# Substitutions in a nanobody against Armadillo repeat-containing protein 1

Target, Armadillo repeat-containing protein 1: MASAESDALAVVTQLKELASDPMNRRAIVQDQGCLPGLILFLDHSNPQVVYAALLAIRYLAECRANREKLKEELGMMVSLQKVLDQAAGVCVRTLC

Starting nanobody, numbered sequentially rather than by an antibody scheme: QVQLQESGGGLVQAGGSLRLSCAASGTTETPLMAGWYRQAPGKEREFVATILTSGVSNYADSVKGRFTISRDNAKNTVYLQMNSLKPEDTAVYYCAVFYYRSGGTLYWGQGTQVTVSS

Computed backbone of the complex, before any changes:
């Protein structure tokens, strides 16, 4: 039986896989729930979930047309700096 | 409370087709992500297909070209069209849906048995 940790990893893994295809990146960012969902996973206690969410965001940022929307959504967060401080060695500066 | 009702499983001969349905009740919210997973006896649960609200979808390599995931948001239902079925597709198929707004909760169905005979 799947655990709550296993469930979170399943969801964020599929978001990351979808984002890894350049053809999906605009549609994922334009979906109204995907970025907020990824940001929710950045606050997860399992570092594998956090890492997969950061990879998904990095993939989405490789599409330049997405960068303004990413800045808007990330700027609405209380602090991506808090996640960076807690995750040690994971950097979100590529989104800037 | 969100509840998922799966249907459409059963026994079918190799080469045949089945269409699985997963209807959600207890909410009017459209899920951010829906998917299908399967588990054969003695094996780990494996990913089959996923679809976002936007229609963006992905498939496991073993089912690509044979299975199609779709959704009907008006009916709050997710479908898996399974064509060209093989005995190795035999498993319990689970629907899973993820809702962002309720604090990020993933819900699972009870599973529906699919058996493909040679």
């Amino acid at each position: 039986m799947a655990s709550a940790e296993s469930d979170a990893l399943a969801v964020v893994t599929q978001l990351k896989e979808l984002a890894s295809d350049p053809m999906n990146r605009r549609a994922i960012v334009q979906d109204q729930g995907c970025l907020p969902g990824l940001i929710l996973f950045l606050d997860h206690s399992n570092p594998q979930v956090v890492y997969a969410a950061l990879l998904a965001i990095r993939y989405l940022a490789e599409c330049r047309a997405n960068r303004e929307k990413l800045k808007e959504e990330l700027g609405m967060m209380v602090s991506l700096q808090k996640v960076l401080d807690q995750a040690a060695g994971v950097c979100v500066r590529t989104l800037c | 409370q969100v509840q998922l009702q799966e249907s459409g499983g059963g026994l079918v001969q190799a080469g045949g087709s089945l269409r699985l349905s997963c209807a959600a009740s207890g909410t009017t919210e459209t899920p951010l992500m829906a998917g299908w997973y399967r588990q054969a006896p003695g094996k780990e649960r494996e990913f089959v297909a996923t679809i976002l609200t936007s229609g963006v979808s992905n498939y496991a390599d073993s089912v690509k070209g044979r299975f199609t995931i779709s959704r009907d948001n008006a009916k709050n239902t997710v479908y898996l069209q399974m064509n060209s079925l093989k005995p190795e597709d035999t498993a319990v198929y689970y629907c899973a849906v993820f809702y962002y707004r309720s604090g990020g909760t993933l819900y699972w169905g009870q599973g529906t048995q699919v058996t493909v005979s040679s």

All structures and binding effects here were computed, not measured.

## Step 1: Y100V

Valine replaced the binder's CDR3 Tyr100, which had rested on target Pro36 and Gly37. The predicted hold on the target became tighter. Val100 touched only Pro36, suggesting that a compact side chain suited this helical surface better than a ring. The variant became the current lead.

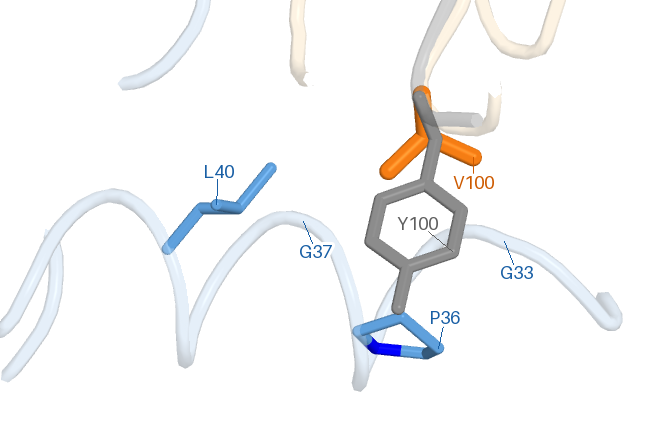
Y100V beside target Gly33, Pro36, Gly37 and Leu40, with the old side chain gray, the new one orange and target residues blue. In every panel, a dashed line is a polar contact in that particular model; the discussion ignores those that don't recur across predictions.

## Step 2: V56Y+V100I

Binder Val56 in CDR2 had touched target Leu18 and Asn24, and Val100 had touched target Pro36. Predicted affinity after V56Y+V100I stood far below that of the current lead. No reliable binding orientation emerged. Either larger side chain could have crowded the interface, and neither was kept.

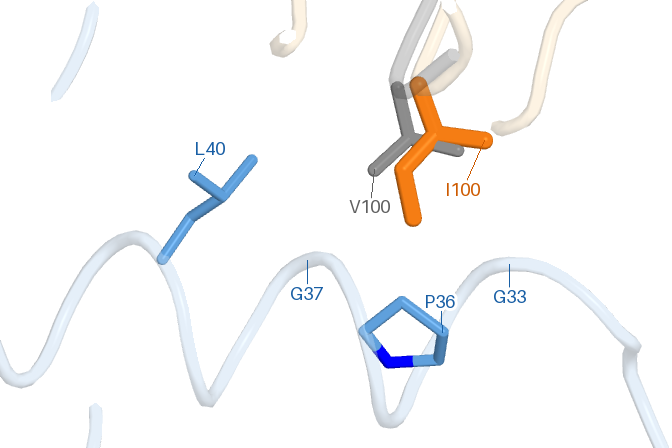
V100I overlaid on the earlier design's pose, near target Pro36 and Gly37.

## Step 3: L52R+S54D

In CDR2, Leu52 had lain against target Leu18 and Cys34, while the Ser54 backbone hydrogen-bonded to target Asp31. The pair was annotated as probably a much worse binder and dropped. The complex could not be modelled confidently. Arginine may have put charge on a nonpolar patch, or aspartate may have repelled Asp31.

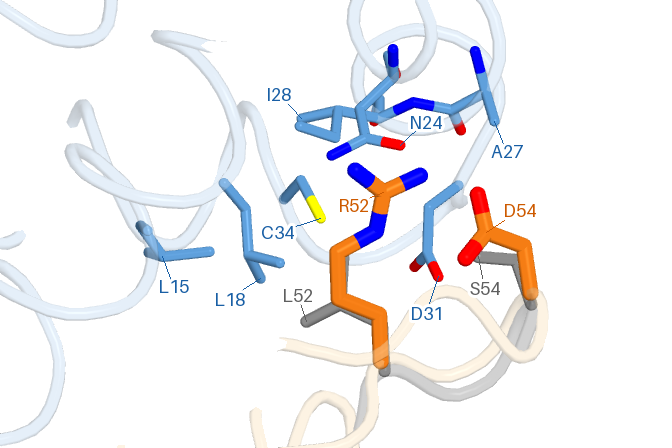
L52R+S54D overlaid on the earlier design's pose, near target Leu18, Asp31 and Cys34.

## Step 4: L32F

Phenylalanine replaced CDR1 Leu32, which had covered target Gly33 and Cys34. Against this target, the substitution was predicted to be favorable, and it joined the current lead.

Phe32 kept those contacts and reached target Leu15 and Asp31. Binder Thr50 now met target Leu18, binder Leu52 met target Ile28, and the binder's Thr53 backbone hydrogen-bonded to Asp31. The flat ring probably filled the space over the glycine better, helping CDR2 settle.

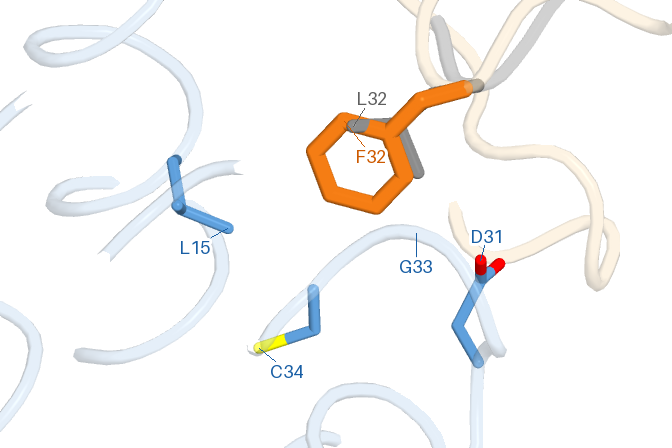
L32F beside target Leu15, Asp31, Gly33 and Cys34.

## Step 5: F32R+T53R

Arginines replaced binder Phe32, which had spanned target Leu15, Asp31, Gly33 and Cys34, and binder Thr53, whose backbone had bonded to Asp31. The modelled interaction lost much strength against the current lead, which stayed. The variant's placement was uncertain. Despite the nearby aspartate, long charged chains may have fitted this largely nonpolar patch poorly.

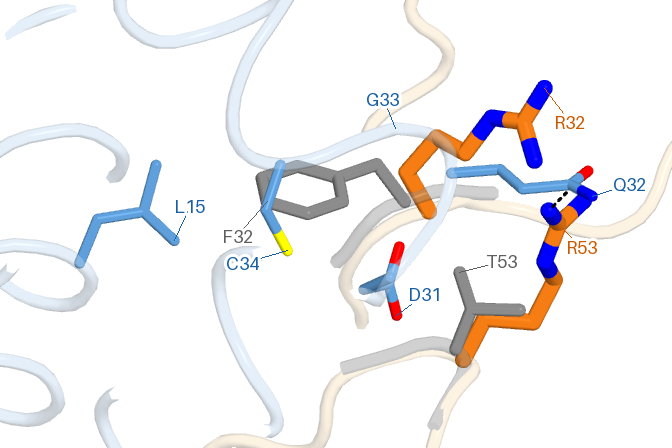
F32R+T53R beside target Leu15, Asp31, Gln32 and Cys34.

## Step 6: F32L+N58F

Binder Phe32, seated over target Gly33 and Cys34, reverted to leucine, while CDR2 Asn58, against target Leu18, became phenylalanine. The predicted hold was far looser, with no dependable pose, and the pair was discarded. Leu32 had been tolerated in the otherwise identical step 1 design, so suspicion fell on the bulky Phe58.

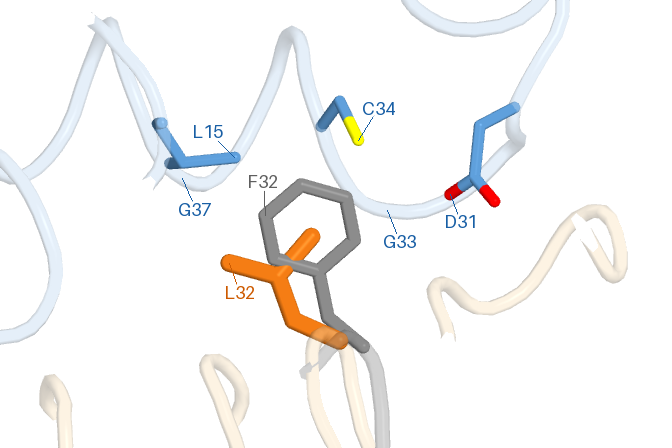
F32L beside target Leu15, Asp31, Gly33 and Cys34.

## Step 7: P31A+N58R

CDR1 Pro31 had made no lasting target contact, and binder Asn58 had leaned on target Leu18. Computed affinity after P31A+N58R stood above that of the current lead, and both substitutions were carried forward.

Ala31 also lacked a steady partner. Arg58 hydrogen-bonded to target Gln14 and lay along Glu17 and Leu18. Its hydrocarbon stem and charged tip plausibly matched this mixed surface, although alanine could also have helped by relaxing the loop.

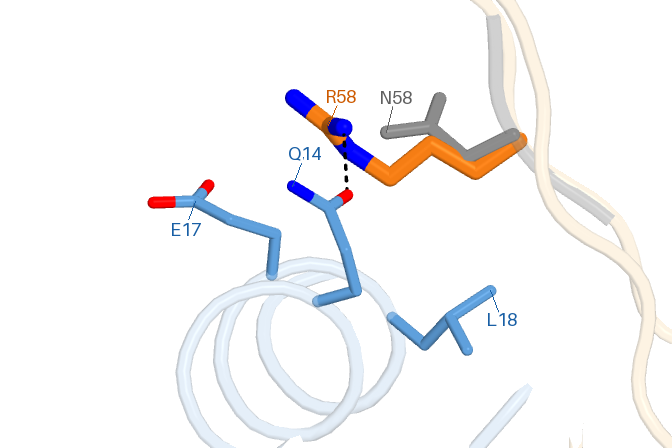
N58R beside target Gln14, Glu17 and Leu18.

## Step 8: F32I+F98W

Binder Phe32 had covered the patch around target Gly33, and CDR3 Phe98 had touched target Val11 and Phe41. The prediction marked the pair as probably a worse binder, and it was set aside.

Trp98 added target Leu15 and Gly37, and binder Gly104 formed a backbone hydrogen bond with target Ala8. However, Ile32 lost Leu15 and Asp31, and the CDR2 contacts gained in step 4 disappeared. Those losses may have outweighed the gains, but neither substitution was tested alone.

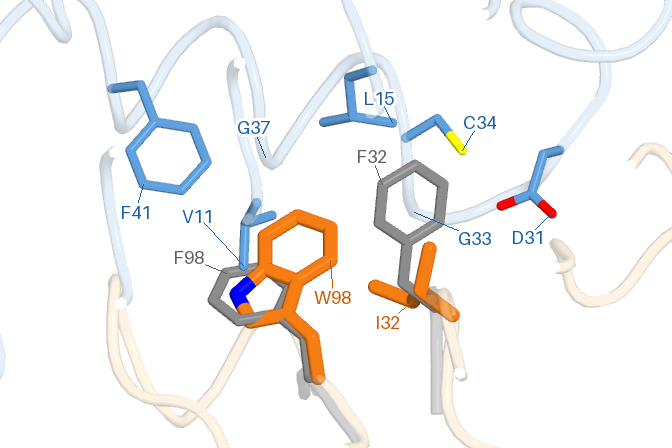
F32I+F98W beside target Val11, Leu15, Cys34 and Phe41.

## Step 9: F32K+R58V

Binder Phe32 had reached from target Leu15 to Gly33, and binder Arg58 had engaged target Gln14, Glu17 and Leu18. The computed effect of F32K+R58V was strongly unfavorable, leaving the current lead in place. No convincing complex formed. Burying lysine's charge, losing arginine's reach, or both could have been responsible.

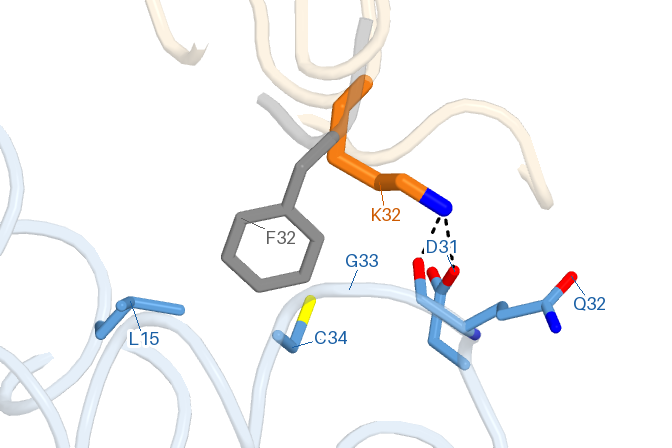
F32K beside target Leu15, Asp31, Gly33 and Cys34.

## Step 10: G103N

Asparagine replaced CDR3 Gly103, which had only grazed target Leu40. The modelled interaction kept roughly the strength of the current lead. Asn103 likewise just brushed Leu40, suggesting a peripheral position. Glycine was retained.

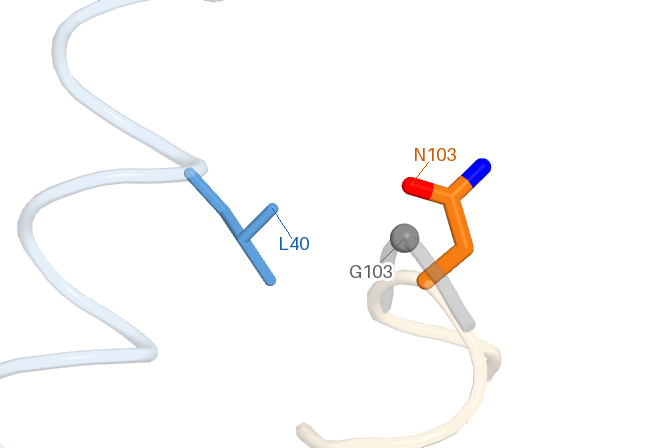
G103N beside target Leu40.

## Step 11: R58K

Lysine replaced binder Arg58, which had bonded to target Gln14 and lain along Glu17 and Leu18. The expected hold became looser, so arginine stayed. Lys58 preserved the packing but lost the hydrogen bond, and framework Trp108 lost its bond to target Asp7. Positive charge alone seemed insufficient without arginine's longer, forked tip.

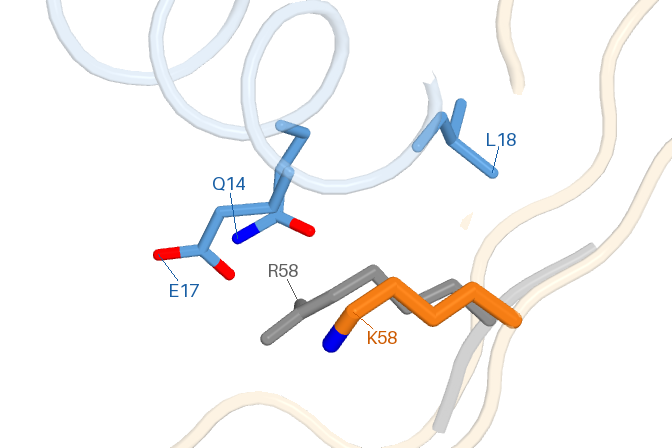
R58K beside target Gln14, Glu17 and Leu18.

## Step 12: V100Y

Binder Val100, resting on target Pro36, returned to tyrosine. Predicted affinity fell far below that of the current lead, and valine stayed. Tyr100 touched target Gly33 as well as Pro36. This agreed with the preference for a compact residue inferred in step 1, though the contacts did not explain the size of the drop.

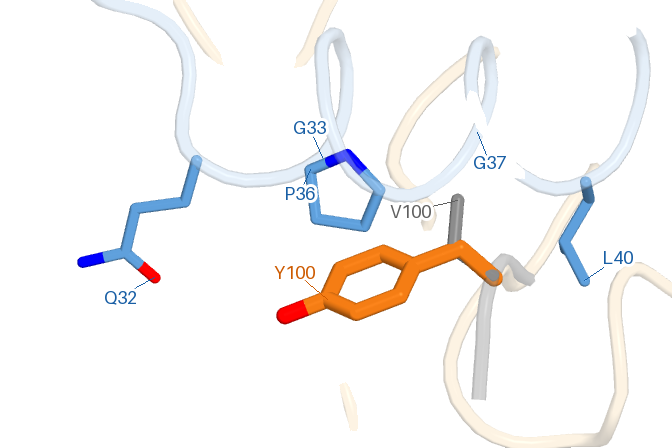
V100Y beside target Gly33, Pro36 and Gly37.

## Step 13: F98L

Leucine replaced binder Phe98, which had bridged target Val11 and Phe41. The variant was annotated as a probably worse binder in the prediction and was not kept. Leu98 retained only Phe41, apparently being too short to span both nonpolar residues.

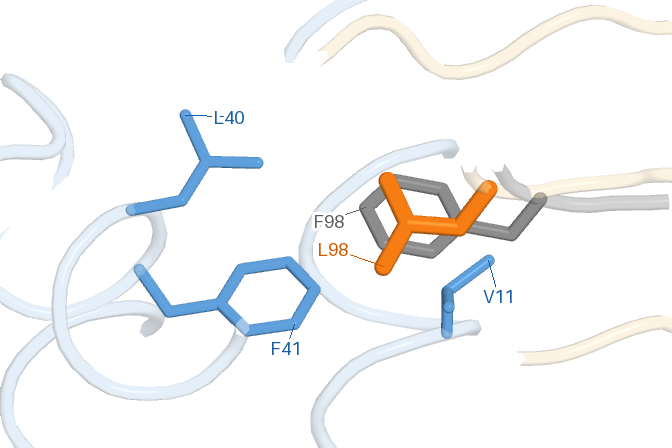
F98L beside target Val11, Leu40 and Phe41.

## Step 14: L52G+R58T

Binder Leu52 had nestled against target Leu18 and Ile28, and binder Arg58 against target Gln14, Glu17 and Leu18. L52G+R58T was computed to be highly unfavorable and was rejected. The binder could not be placed reliably. Shortening both side chains probably stripped away packing around Leu18, with each one's share unknown.

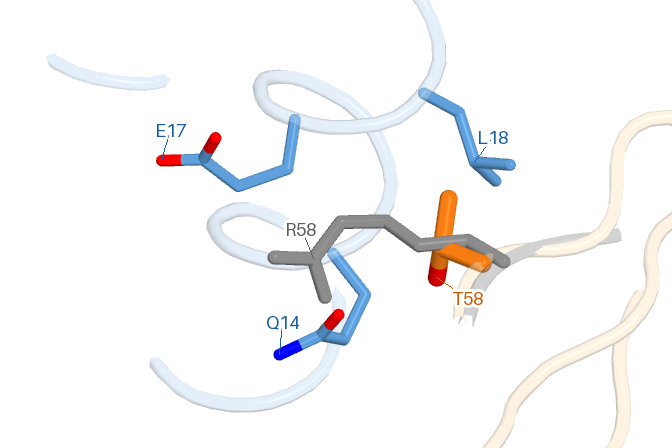
R58T overlaid on the earlier design's pose, near target Gln14, Glu17 and Leu18.

## Step 15: T50Q

Glutamine replaced CDR2 Thr50, which had touched target Leu18. The predicted interaction lost strength against the current lead, so threonine remained.

Gln50 reached target Gln14 as well as Leu18, and binder Leu52 and Val56 gained contacts, but binder Trp108 lost its bond to target Asp7. The longer side chain may have shifted the binder, though the contacts gave no clear explanation.

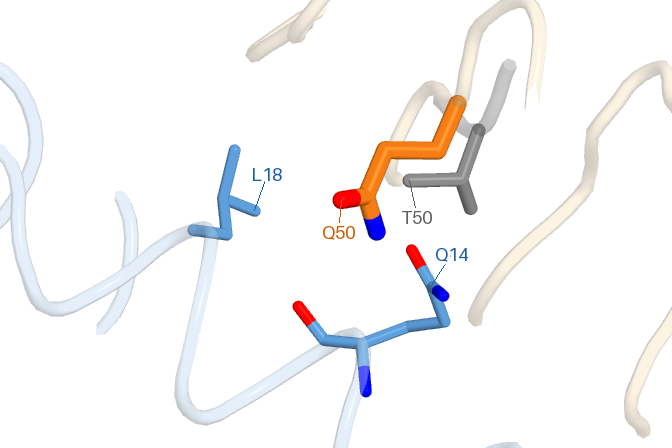
T50Q beside target Gln14 and Leu18.

## Step 16: F32H

Histidine replaced binder Phe32, which had contacted target Leu15, Asp31, Gly33 and Cys34. The modelled hold became much looser, and phenylalanine stayed.

His32 touched only Gly33. CDR2 packing rearranged, and binder Ser54 lost a hydrogen bond to Asp31. A ring alone was apparently not enough: the site seemed to need phenylalanine's size and nonpolar face.

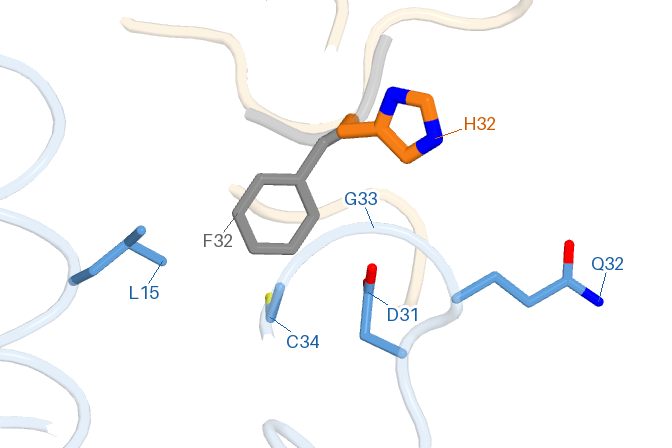
F32H beside target Leu15, Asp31, Gly33 and Cys34.

## Step 17: F32L+T53S

Binder Phe32 had covered target Leu15, Asp31, Gly33 and Cys34, and the binder's Thr53 backbone had bonded to Asp31. Expected affinity after F32L+T53S stood below that of the current lead, which was retained.

Ser53 made its own hydrogen bond to Asp31, but Leu32 reached only Gly33 and Cys34. Binder Thr50 lost target Leu18, and binder Leu52 traded target Ile28 for Cys34. This resembled step 4 in reverse, implicating the lost ring, while serine's effect remained unresolved.

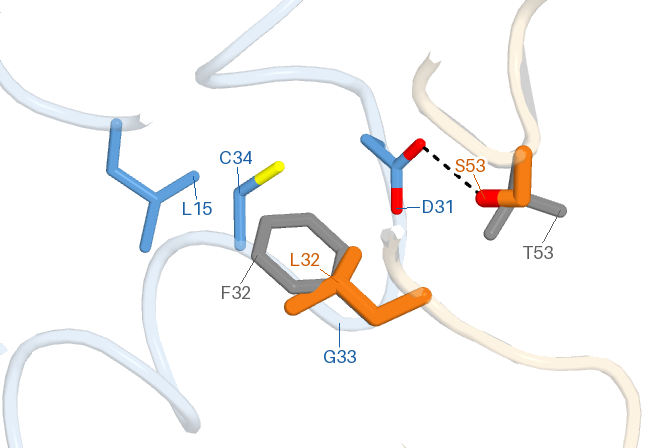
F32L+T53S beside target Leu15, Asp31, Gly33 and Cys34.

## P31A+L32F+N58R+Y100V

The best design overall was the one from step 7. It had a confidently modelled interface and was predicted to bind far better than the starting nanobody.

Final sequence: QVQLQESGGGLVQAGGSLRLSCAASGTTETAFMAGWYRQAPGKEREFVATILTSGVSRYADSVKGRFTISRDNAKNTVYLQMNSLKPEDTAVYYCAVFYVRSGGTLYWGQGTQVTVSS

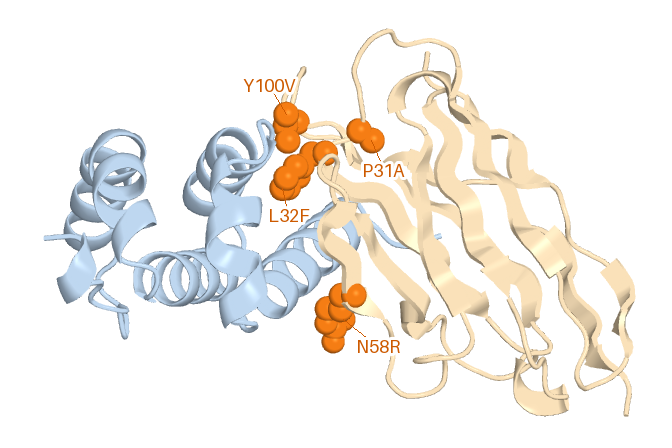
The whole final complex, with the target pale blue, the binder pale orange and the side chains that differ from the start as orange spheres.

The predictions favored a nonpolar core on the binder: Phe32 over target Leu15, Gly33 and Cys34, Phe98 across target Val11 and Phe41, and Leu52 against target Leu18 and Ile28. Compact residues were preferred at binder positions 50 and 100. Binder Met33, Phe47 and Leu106 added packing but were never varied.

Around that core, the favored design used Arg58 to hydrogen-bond to target Gln14, Thr53 and Ser54 to bond to target Asp31, and Trp108 to bond to target Asp7. The predictions disfavored smaller or more polar residues at binder position 32, glutamine at 50, lysine at 58, leucine at 98 and tyrosine at 100. Charges at binder positions 52 to 54 also fared poorly, although they appeared only in paired substitutions.